# A minibinder interface on a HigA-family antidote protein

The binder covers a largely helical surface of an addiction module antidote protein of the HigA family, from unclassified Xanthomonadales. One side presents neighbouring glutamates beside aliphatic side chains, while the other carries a tryptophan, an asparagine and a histidine. A 91-residue minibinder meets this surface with its strands and loops. All structures and binding effects described here are computed, and none is measured.

Target sequence: MATINKQRPPVHPGDILAEEFLLPMHMSQYRLAKECQMSPRHVNELVKRLRAVTAPTALALGKFFGVDPQWWMNLQSHYELELARRSTVVAKKVARVKPFANAA

Starting binder: SYAEEFGYRRAGPFPYESRDGVVFQILPSGYIIVDVIPDGSPPSESFEPLEIIRLSPDPTPEEVEAAIDEFLADPENRRRVEERLRRRRRR

The predicted pose of the binder on its target:
């Protein structure tokens, strides 16, 4: 039975890179690094959720895998927002922010 | 052609379903990427994930349908969808 677990860590673009692309293609992180002009450490950090997908990385991954670079960037933005929404520190700061449009 | 300009995406290489302006990209790895596209068109470069659902790999059609139904039945998800639809229709 499939379940949605909102307490799980947010999905990182690196999770999808590893599980949707590398694993089914039997592609090593080393080969991906070579093909995308990235260091093996850079790729490893993406897969381990320790590094953000930046625009240069999105362009490389997009070209290599044939996926719109914006697709990667949008997954990264979603991850960052989900992570921030789960942060009590961020929540406390945002709670003090007042909407501008309500001043009327 | 459409395919040449987006030779990689073809609405992504992934099948999708839509219901009432909500679009679900279904990945073989078990991820379902949820977006709000009022006319139900395939995801585009303006793709904006509302939620990512994680299922077991190679989900059956029944598992996918159940996950979609569960997502849409949740009042908070319906509120998030309606908020996004309102924003998108103002464009």

Each step introduces mutations into the reference, the best design so far, and compares the variant with it. Mutations always belong to the binder, and target residues are identified as such.

## Around the target's Glu19 and Glu20

Step 1 introduces p.Ser29Lys and p.Arg54Tyr, and predicted affinity is about maintained. Lys29, in a loop, gives up the serine's side-chain hydrogen bond to target Glu20 but keeps the backbone bond and reaches target Pro24. On strand 4, Tyr54 forfeits the salt bridge to target Glu19. New backbone bonds from binder Gly30 and Tyr31 to target Glu20 may offset these losses. The starting design remains the reference.

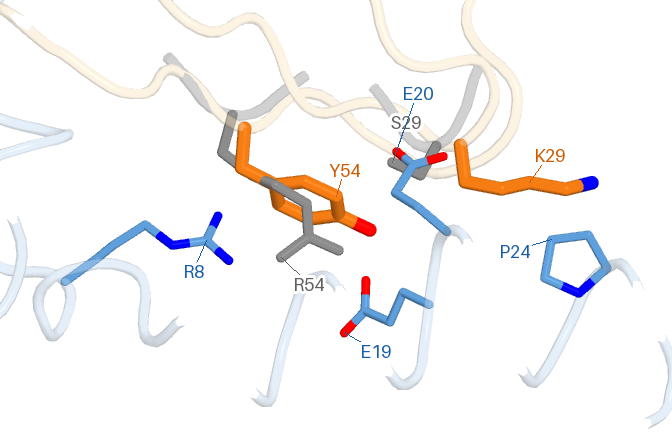
Mutations p.Ser29Lys and p.Arg54Tyr near target Arg8, Glu19, Glu20 and Pro24, with old side chains in gray, new ones in orange and target residues in blue. Here and below, any dashes link polar atoms that lie close in one sampled model; the text follows the consensus of the predictions, so the two can differ.

In step 2, the variant carrying p.Arg54Tyr and p.Arg80Trp is predicted to bind less favorably than the reference. Tyr54 lies against target Arg8 instead of pairing with Glu19, and Trp80, in helix 3, finds no lasting contact. The missing salt bridge may matter more without the extra backbone bonds of step 1, although the tryptophan could also contribute.

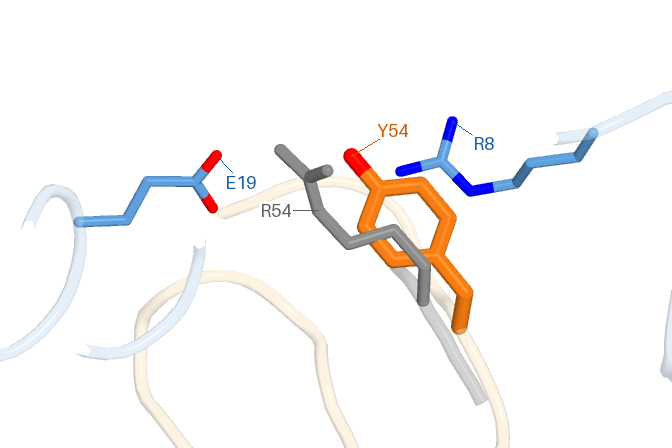
Mutation p.Arg54Tyr with target Arg8 and Glu19.

Step 3, p.Phe6Ile with p.Leu27Lys, yields a binder expected to grip the target less firmly. Phe6, in helix 1, has no stable target contact in the reference, whereas Leu27, on strand 2, rests against target Glu20. The variant cannot be placed reliably, so any explanation is tentative, but a nearby acid evidently does not guarantee that lysine can replace a hydrophobic side chain.

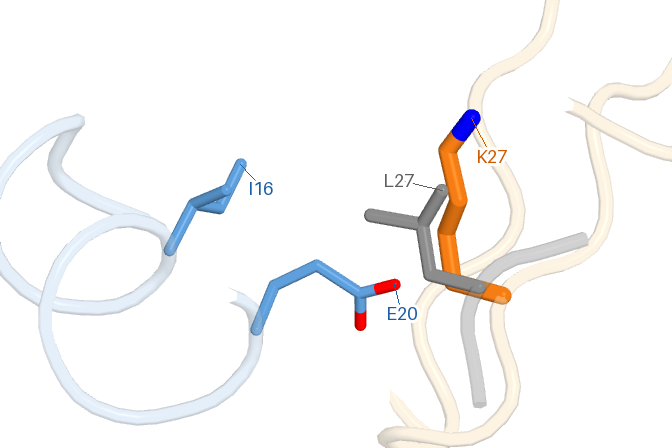
Mutation p.Leu27Lys with target Ile16 and Glu20.

With p.Tyr8Glu and p.Ile52Ala in step 4, predicted binding falls far below the reference. Loop residue Tyr8 makes no persistent target contact, but Ile52, on strand 4, sits against target Val11 and His78. No dependable complex emerges. Alanine is probably too short to fill that space, though losing the tyrosine might also disturb the binder's fold.

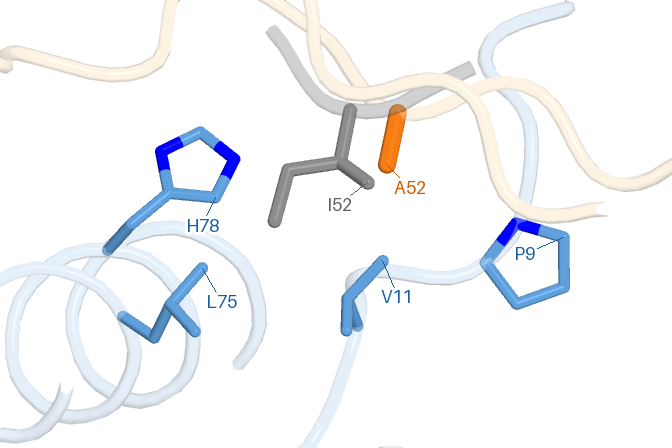
Mutation p.Ile52Ala among target Pro9, Val11, Leu75 and His78.

Step 5 pairs p.Tyr31Glu with p.Arg54Met, and computed affinity worsens sharply. In the reference, Tyr31 on strand 3 covers target Val11, Ile16 and Glu19 and hydrogen bonds to that glutamate. The variant's position is uncertain, but its chemistry suggests a cause: an acid replaces the ring beside target Glu19 just as the balancing charge of binder Arg54 disappears.

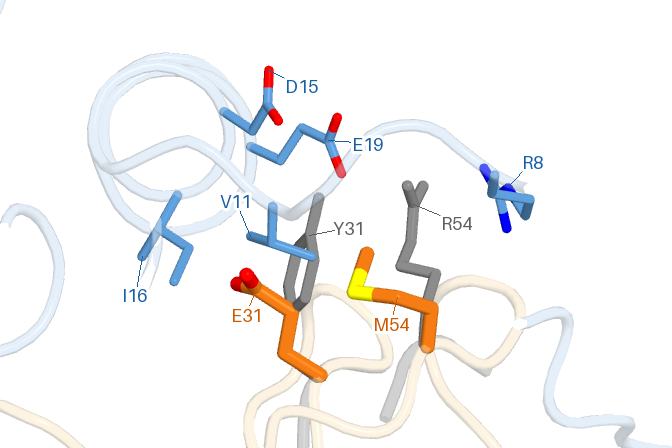
Mutations p.Tyr31Glu and p.Arg54Met, laid onto the reference pose, with target Arg8, Val11, Asp15, Ile16 and Glu19.

Simulations of step 6, p.Arg54Phe with p.Phe71Tyr, predict less favorable binding than for the reference. Phe54 cannot form the salt bridge and only brushes target Ile4 and Asn5, while position 71, in helix 2, stays marginal to the interface. Binder Pro49 also loses its backbone bond to target His78. Both lost polar interactions plausibly contribute.

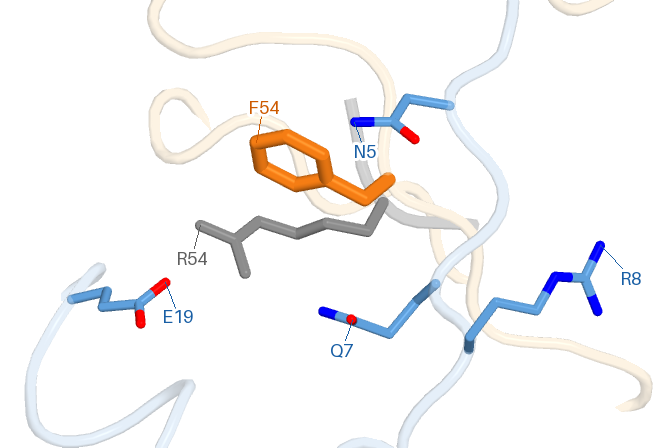
Mutation p.Arg54Phe with target Asn5, Gln7, Arg8 and Glu19.

## The binder's sheet and the surface near target Asp68 and Trp71

In step 7, p.Gln25Leu and p.Ile52Ser produce a binder predicted to hold the target far less firmly. Leucine cannot reproduce the hydrogen bond from Gln25, on strand 2, to target Trp71, and serine puts a small polar group where isoleucine meets target Val11 and His78. With no trustworthy pose, the two effects cannot be separated.

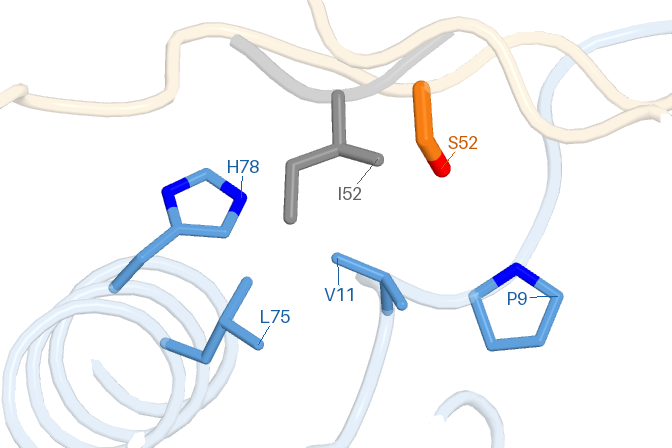
Mutation p.Ile52Ser among target Pro9, Val11, Leu75 and His78.

The step 8 variant, p.Tyr31Gln with p.Glu45Ala, greatly underperforms the reference in modelled binding. Alanine removes a loop charge close to target Asp68, which might ease repulsion, but also removes the side chain that leans on target Gln70. Glutamine can hydrogen bond yet lacks the tyrosine's broad face for target Val11 and Ile16. That loss is a likely cause, although the complex is too uncertain to confirm it.

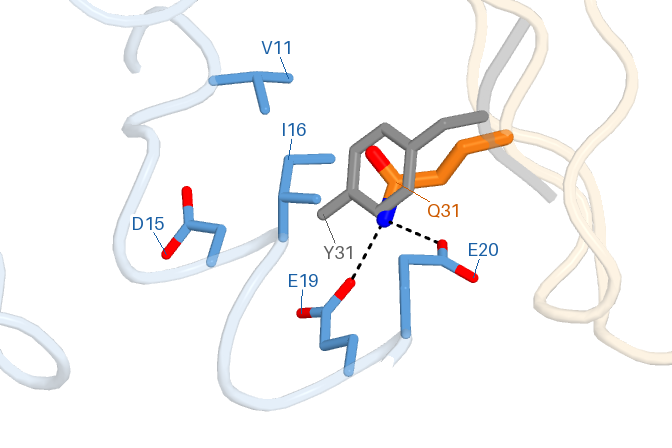
Mutation p.Tyr31Gln with target Val11, Asp15, Ile16, Glu19 and Glu20.

Step 9 introduces p.Pro13Arg and p.Glu45Gln, and predicted affinity improves greatly. Where Pro13 has no regular contact, Arg13 extends from its loop to lie on target Phe21 and hydrogen bond to the backbone of target Phe65. Gln45 replaces the like-charge encounter with target Asp68 by a hydrogen bond. The binder shifts, bringing Arg54 against target Arg8, while binder Phe47 and Ile53 lose packing. A new anchor and relieved repulsion could each explain the gain, and both mutations enter the reference.

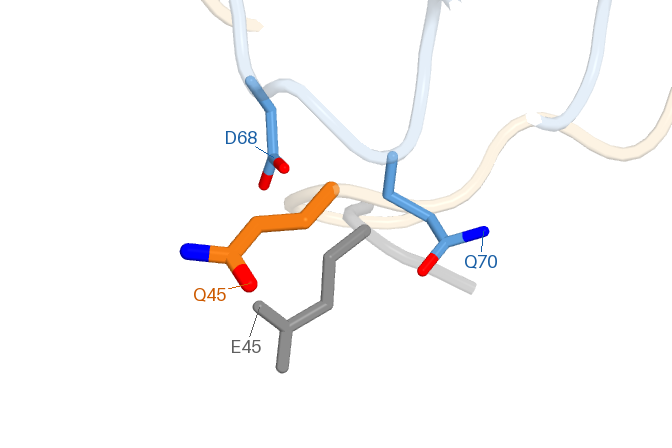
Mutation p.Glu45Gln with target Asp68 and Gln70.

In step 10, the variant combining p.Ser29Pro, p.Gln45Phe and p.Arg54His is predicted to bind far less favorably than this new reference. No reliable arrangement is found. Each mutation threatens a polar link to a target acid: proline lacks the serine's hydroxyl and backbone NH for Glu20, phenylalanine has no side-chain donor for Asp68, and the short, mostly neutral histidine is a poor partner for Glu19.

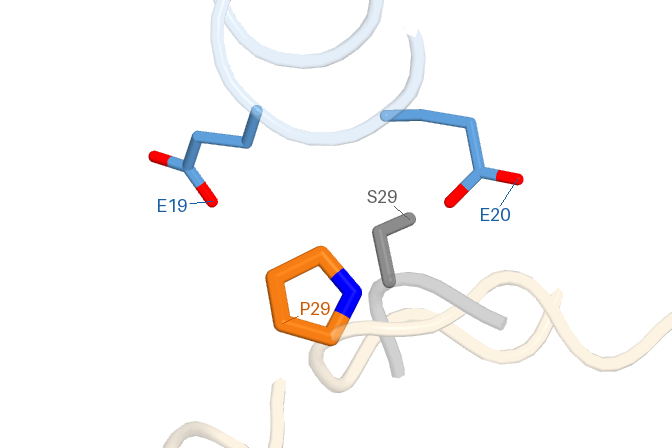
Mutation p.Ser29Pro with target Glu19 and Glu20.

Step 11, p.Ile33Gln with p.Glu48Ser, gives a binder with a weaker predicted grip. Ile33, on strand 3, packs against target Trp71, whereas Gln33 only grazes Trp71 and Leu75. Loop position 48 makes slight contact with target Asn74 both before and after. Lost hydrophobic packing on the indole ring is therefore the likelier explanation.

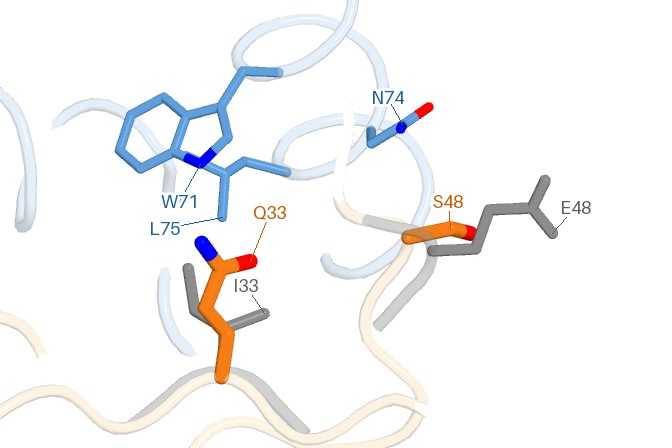
Mutations p.Ile33Gln and p.Glu48Ser with target Trp71, Asn74 and Leu75.

With p.Leu27Met and p.Tyr31Ile in step 12, computed binding trails the reference by a wide margin. Met27 preserves the leucine's contacts with target Glu20 and Trp71, but Ile31 scarcely reaches target Val11, Ile16 and Glu19, and the tyrosine's hydrogen bond is gone. The pose moves. Binder Phe14 and Phe47 gain packing, but Arg13 and Gln25 lose their hydrogen bonds and Ile33 leaves target Trp71. Hydrophobicity alone seems insufficient at position 31.

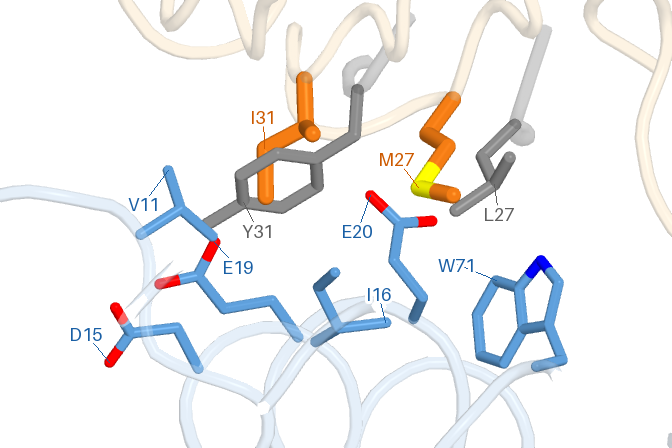
Mutations p.Leu27Met and p.Tyr31Ile with target Val11, Ile16, Glu19, Glu20 and Trp71.

## The binder's fourth strand and the loop facing target Glu20

Step 13 combines p.Gln45Arg and p.Ile52Pro, and modelled affinity drops steeply. Arginine could in principle pair with target Asp68, but no credible complex is obtained to show this. Proline removes the isoleucine that meets target Val11 and His78 and probably distorts strand 4, which could mask any benefit at position 45.

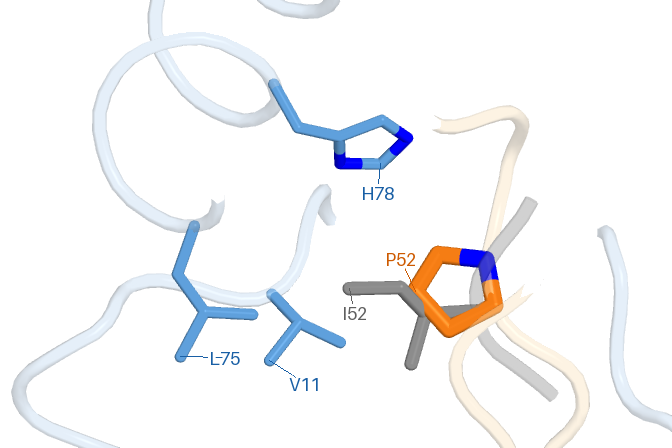
Mutation p.Ile52Pro with target Val11, Leu75 and His78.

Simulations of step 14, comprising p.Phe47Pro, p.Glu51Asp and p.Arg54Lys, predict more favorable binding than for the reference. Lys54 keeps the salt bridge to target Glu19 without the arginine's close approach to the like-charged target Arg8. Pro47 retains the backbone bond to target Asn74, and binder Ser46 adds another, perhaps because proline stiffens the loop. Asp51, like the glutamate, only skims target His78. All three mutations are carried forward, with their individual contributions unresolved.

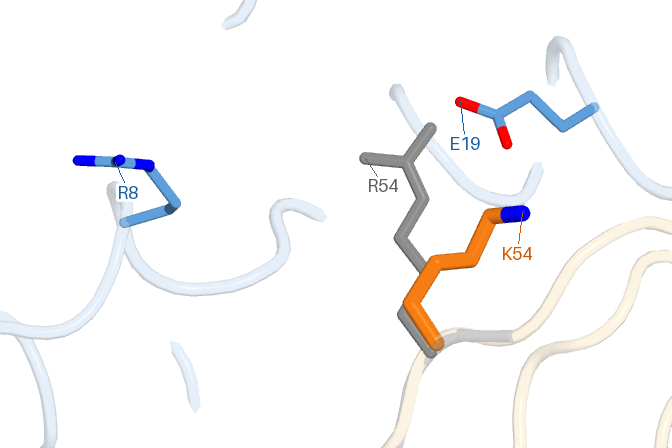
Mutation p.Arg54Lys with target Arg8 and Glu19.

In step 15, p.Leu27Glu and p.Arg80Lys yield a binder expected to grip much less firmly. Glu27 brings negative charge next to target Glu20 and abandons the leucine's packing on target Trp71, while Lys80 loses the salt bridge that Arg80 makes with target Glu82 in this reference. The binder shifts and, despite some new contacts elsewhere, Arg13 lets go of target Phe21 and Phe65. Repulsion at position 27 plausibly drives the displacement.

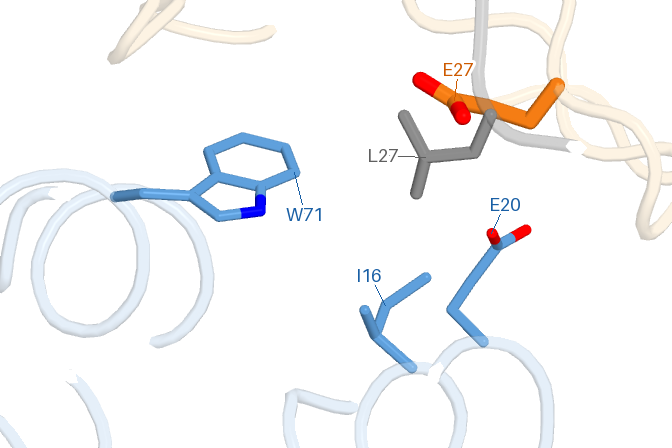
Mutation p.Leu27Glu with target Ile16, Glu20 and Trp71.

The step 16 variant, p.Gly21Asn with p.Pro28Arg, outperforms the reference in predicted binding. Loop position 21 has no settled target contact in either form. Pro28 only just reaches target Glu20, whereas Arg28 forms a backbone hydrogen bond to it, and binder Phe14 gains packing on target Val67. No new salt bridge appears, so the benefit may come from restoring the backbone NH that proline lacks. Both mutations join the reference.

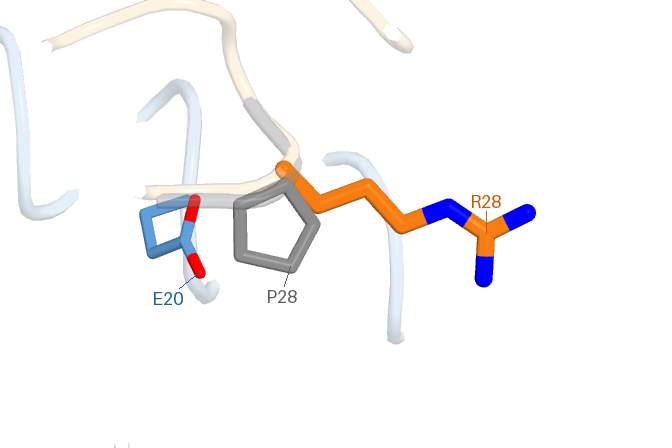
Mutation p.Pro28Arg with target Glu20.

Step 17 introduces p.Leu50Ser and p.Ile52Val, both on strand 4, and computed affinity worsens. Position 50 stays at the fringe of target His78. Val52 still meets target Val11 but no longer packs against His78, and a new contact between binder Ile33 and target Leu75 apparently does not compensate. The isoleucine's extra carbon seems useful for spanning this site.

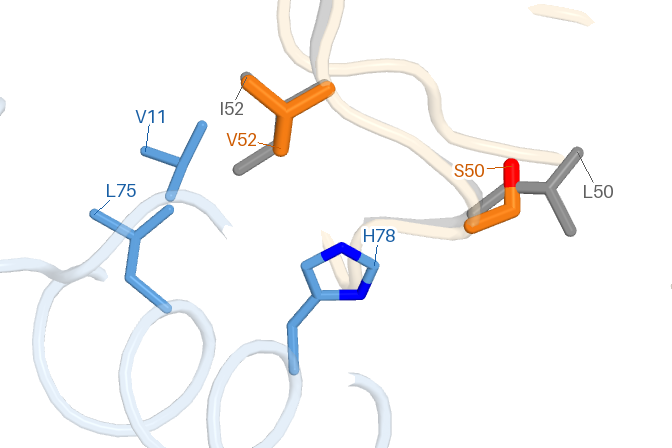
Mutations p.Leu50Ser and p.Ile52Val with target Val11, Leu75 and His78.

In step 18, the variant with p.Ser29Pro and p.Glu48Asp is predicted to bind far less favorably than the reference. Pro29 still lies against target Glu19 and Glu20, but both the backbone and side-chain hydrogen bonds to Glu20 vanish. Position 48 remains peripheral to target Asn74. Since the lysine of step 1 keeps the backbone bond with little predicted change, that bond appears more important than the serine's hydroxyl.

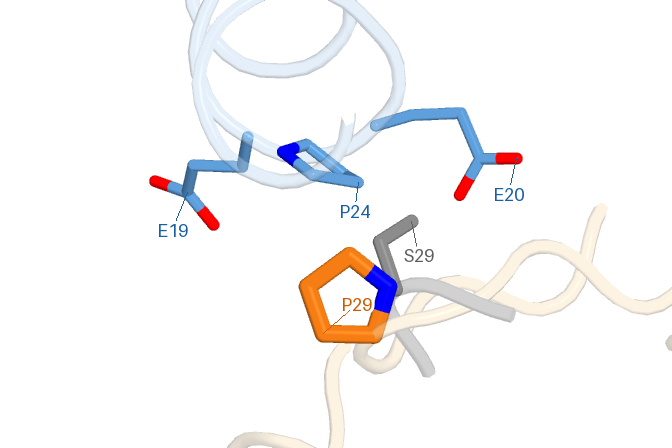
Mutation p.Ser29Pro with target Glu19, Glu20 and Pro24.

## The interface as a whole

The best design is the reference established in step 16, which carries p.Pro13Arg, p.Gly21Asn, p.Pro28Arg, p.Glu45Gln, p.Phe47Pro, p.Glu51Asp and p.Arg54Lys. Its interface is modelled with confidence, and its predicted binding is far better than that of the starting design.

Final binder: SYAEEFGYRRAGRFPYESRDNVVFQILRSGYIIVDVIPDGSPPSQSPEPLDIIKLSPDPTPEEVEAAIDEFLADPENRRRVEERLRRRRRR

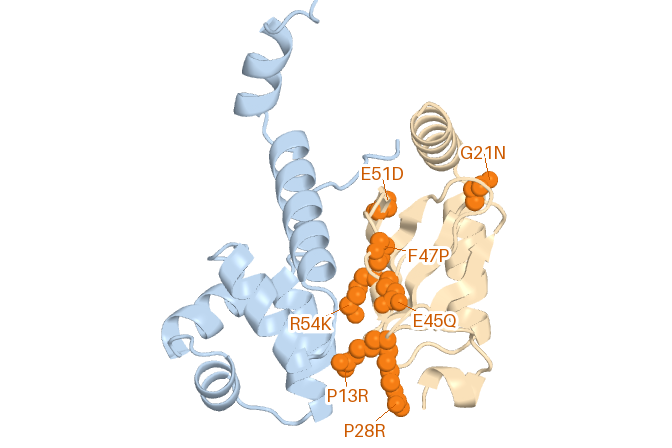
The whole final complex, with the target in pale blue, the binder in pale orange and the side chains that differ from the start as orange spheres.

Because every step combines mutations, preferences at single positions remain inferences. The predictions favor a hydrophobic core in which binder Tyr31 covers target Val11 and Ile16 while bonding to Glu19, and Ile52 spans target Val11 and His78. Binder Phe14, Leu27 and Ile33 pack around target Trp71, with Gln25 supplying a hydrogen bond.

Around this core, the models favor hydrogen-bond donors and well-placed positive charge: free backbone NH groups at binder positions 28 and 29 for target Glu20, lysine at 54 for target Glu19, and arginine at 13 for target Phe21 and the Phe65 backbone. The binder's Ser46, Pro47 and Pro49 hold target Asn74 and His78 through backbone bonds. Glutamine at 45 accompanies a large predicted gain, although its bond to target Asp68 is not among the final contacts.

The predictions argue against acids facing target Glu19, Glu20 or Asp68, and against a charged residue at binder position 27 or a polar one at 33. They likewise disfavor proline at 29 or 52, losing the aromatic ring at 31, and any side chain smaller than isoleucine at 52.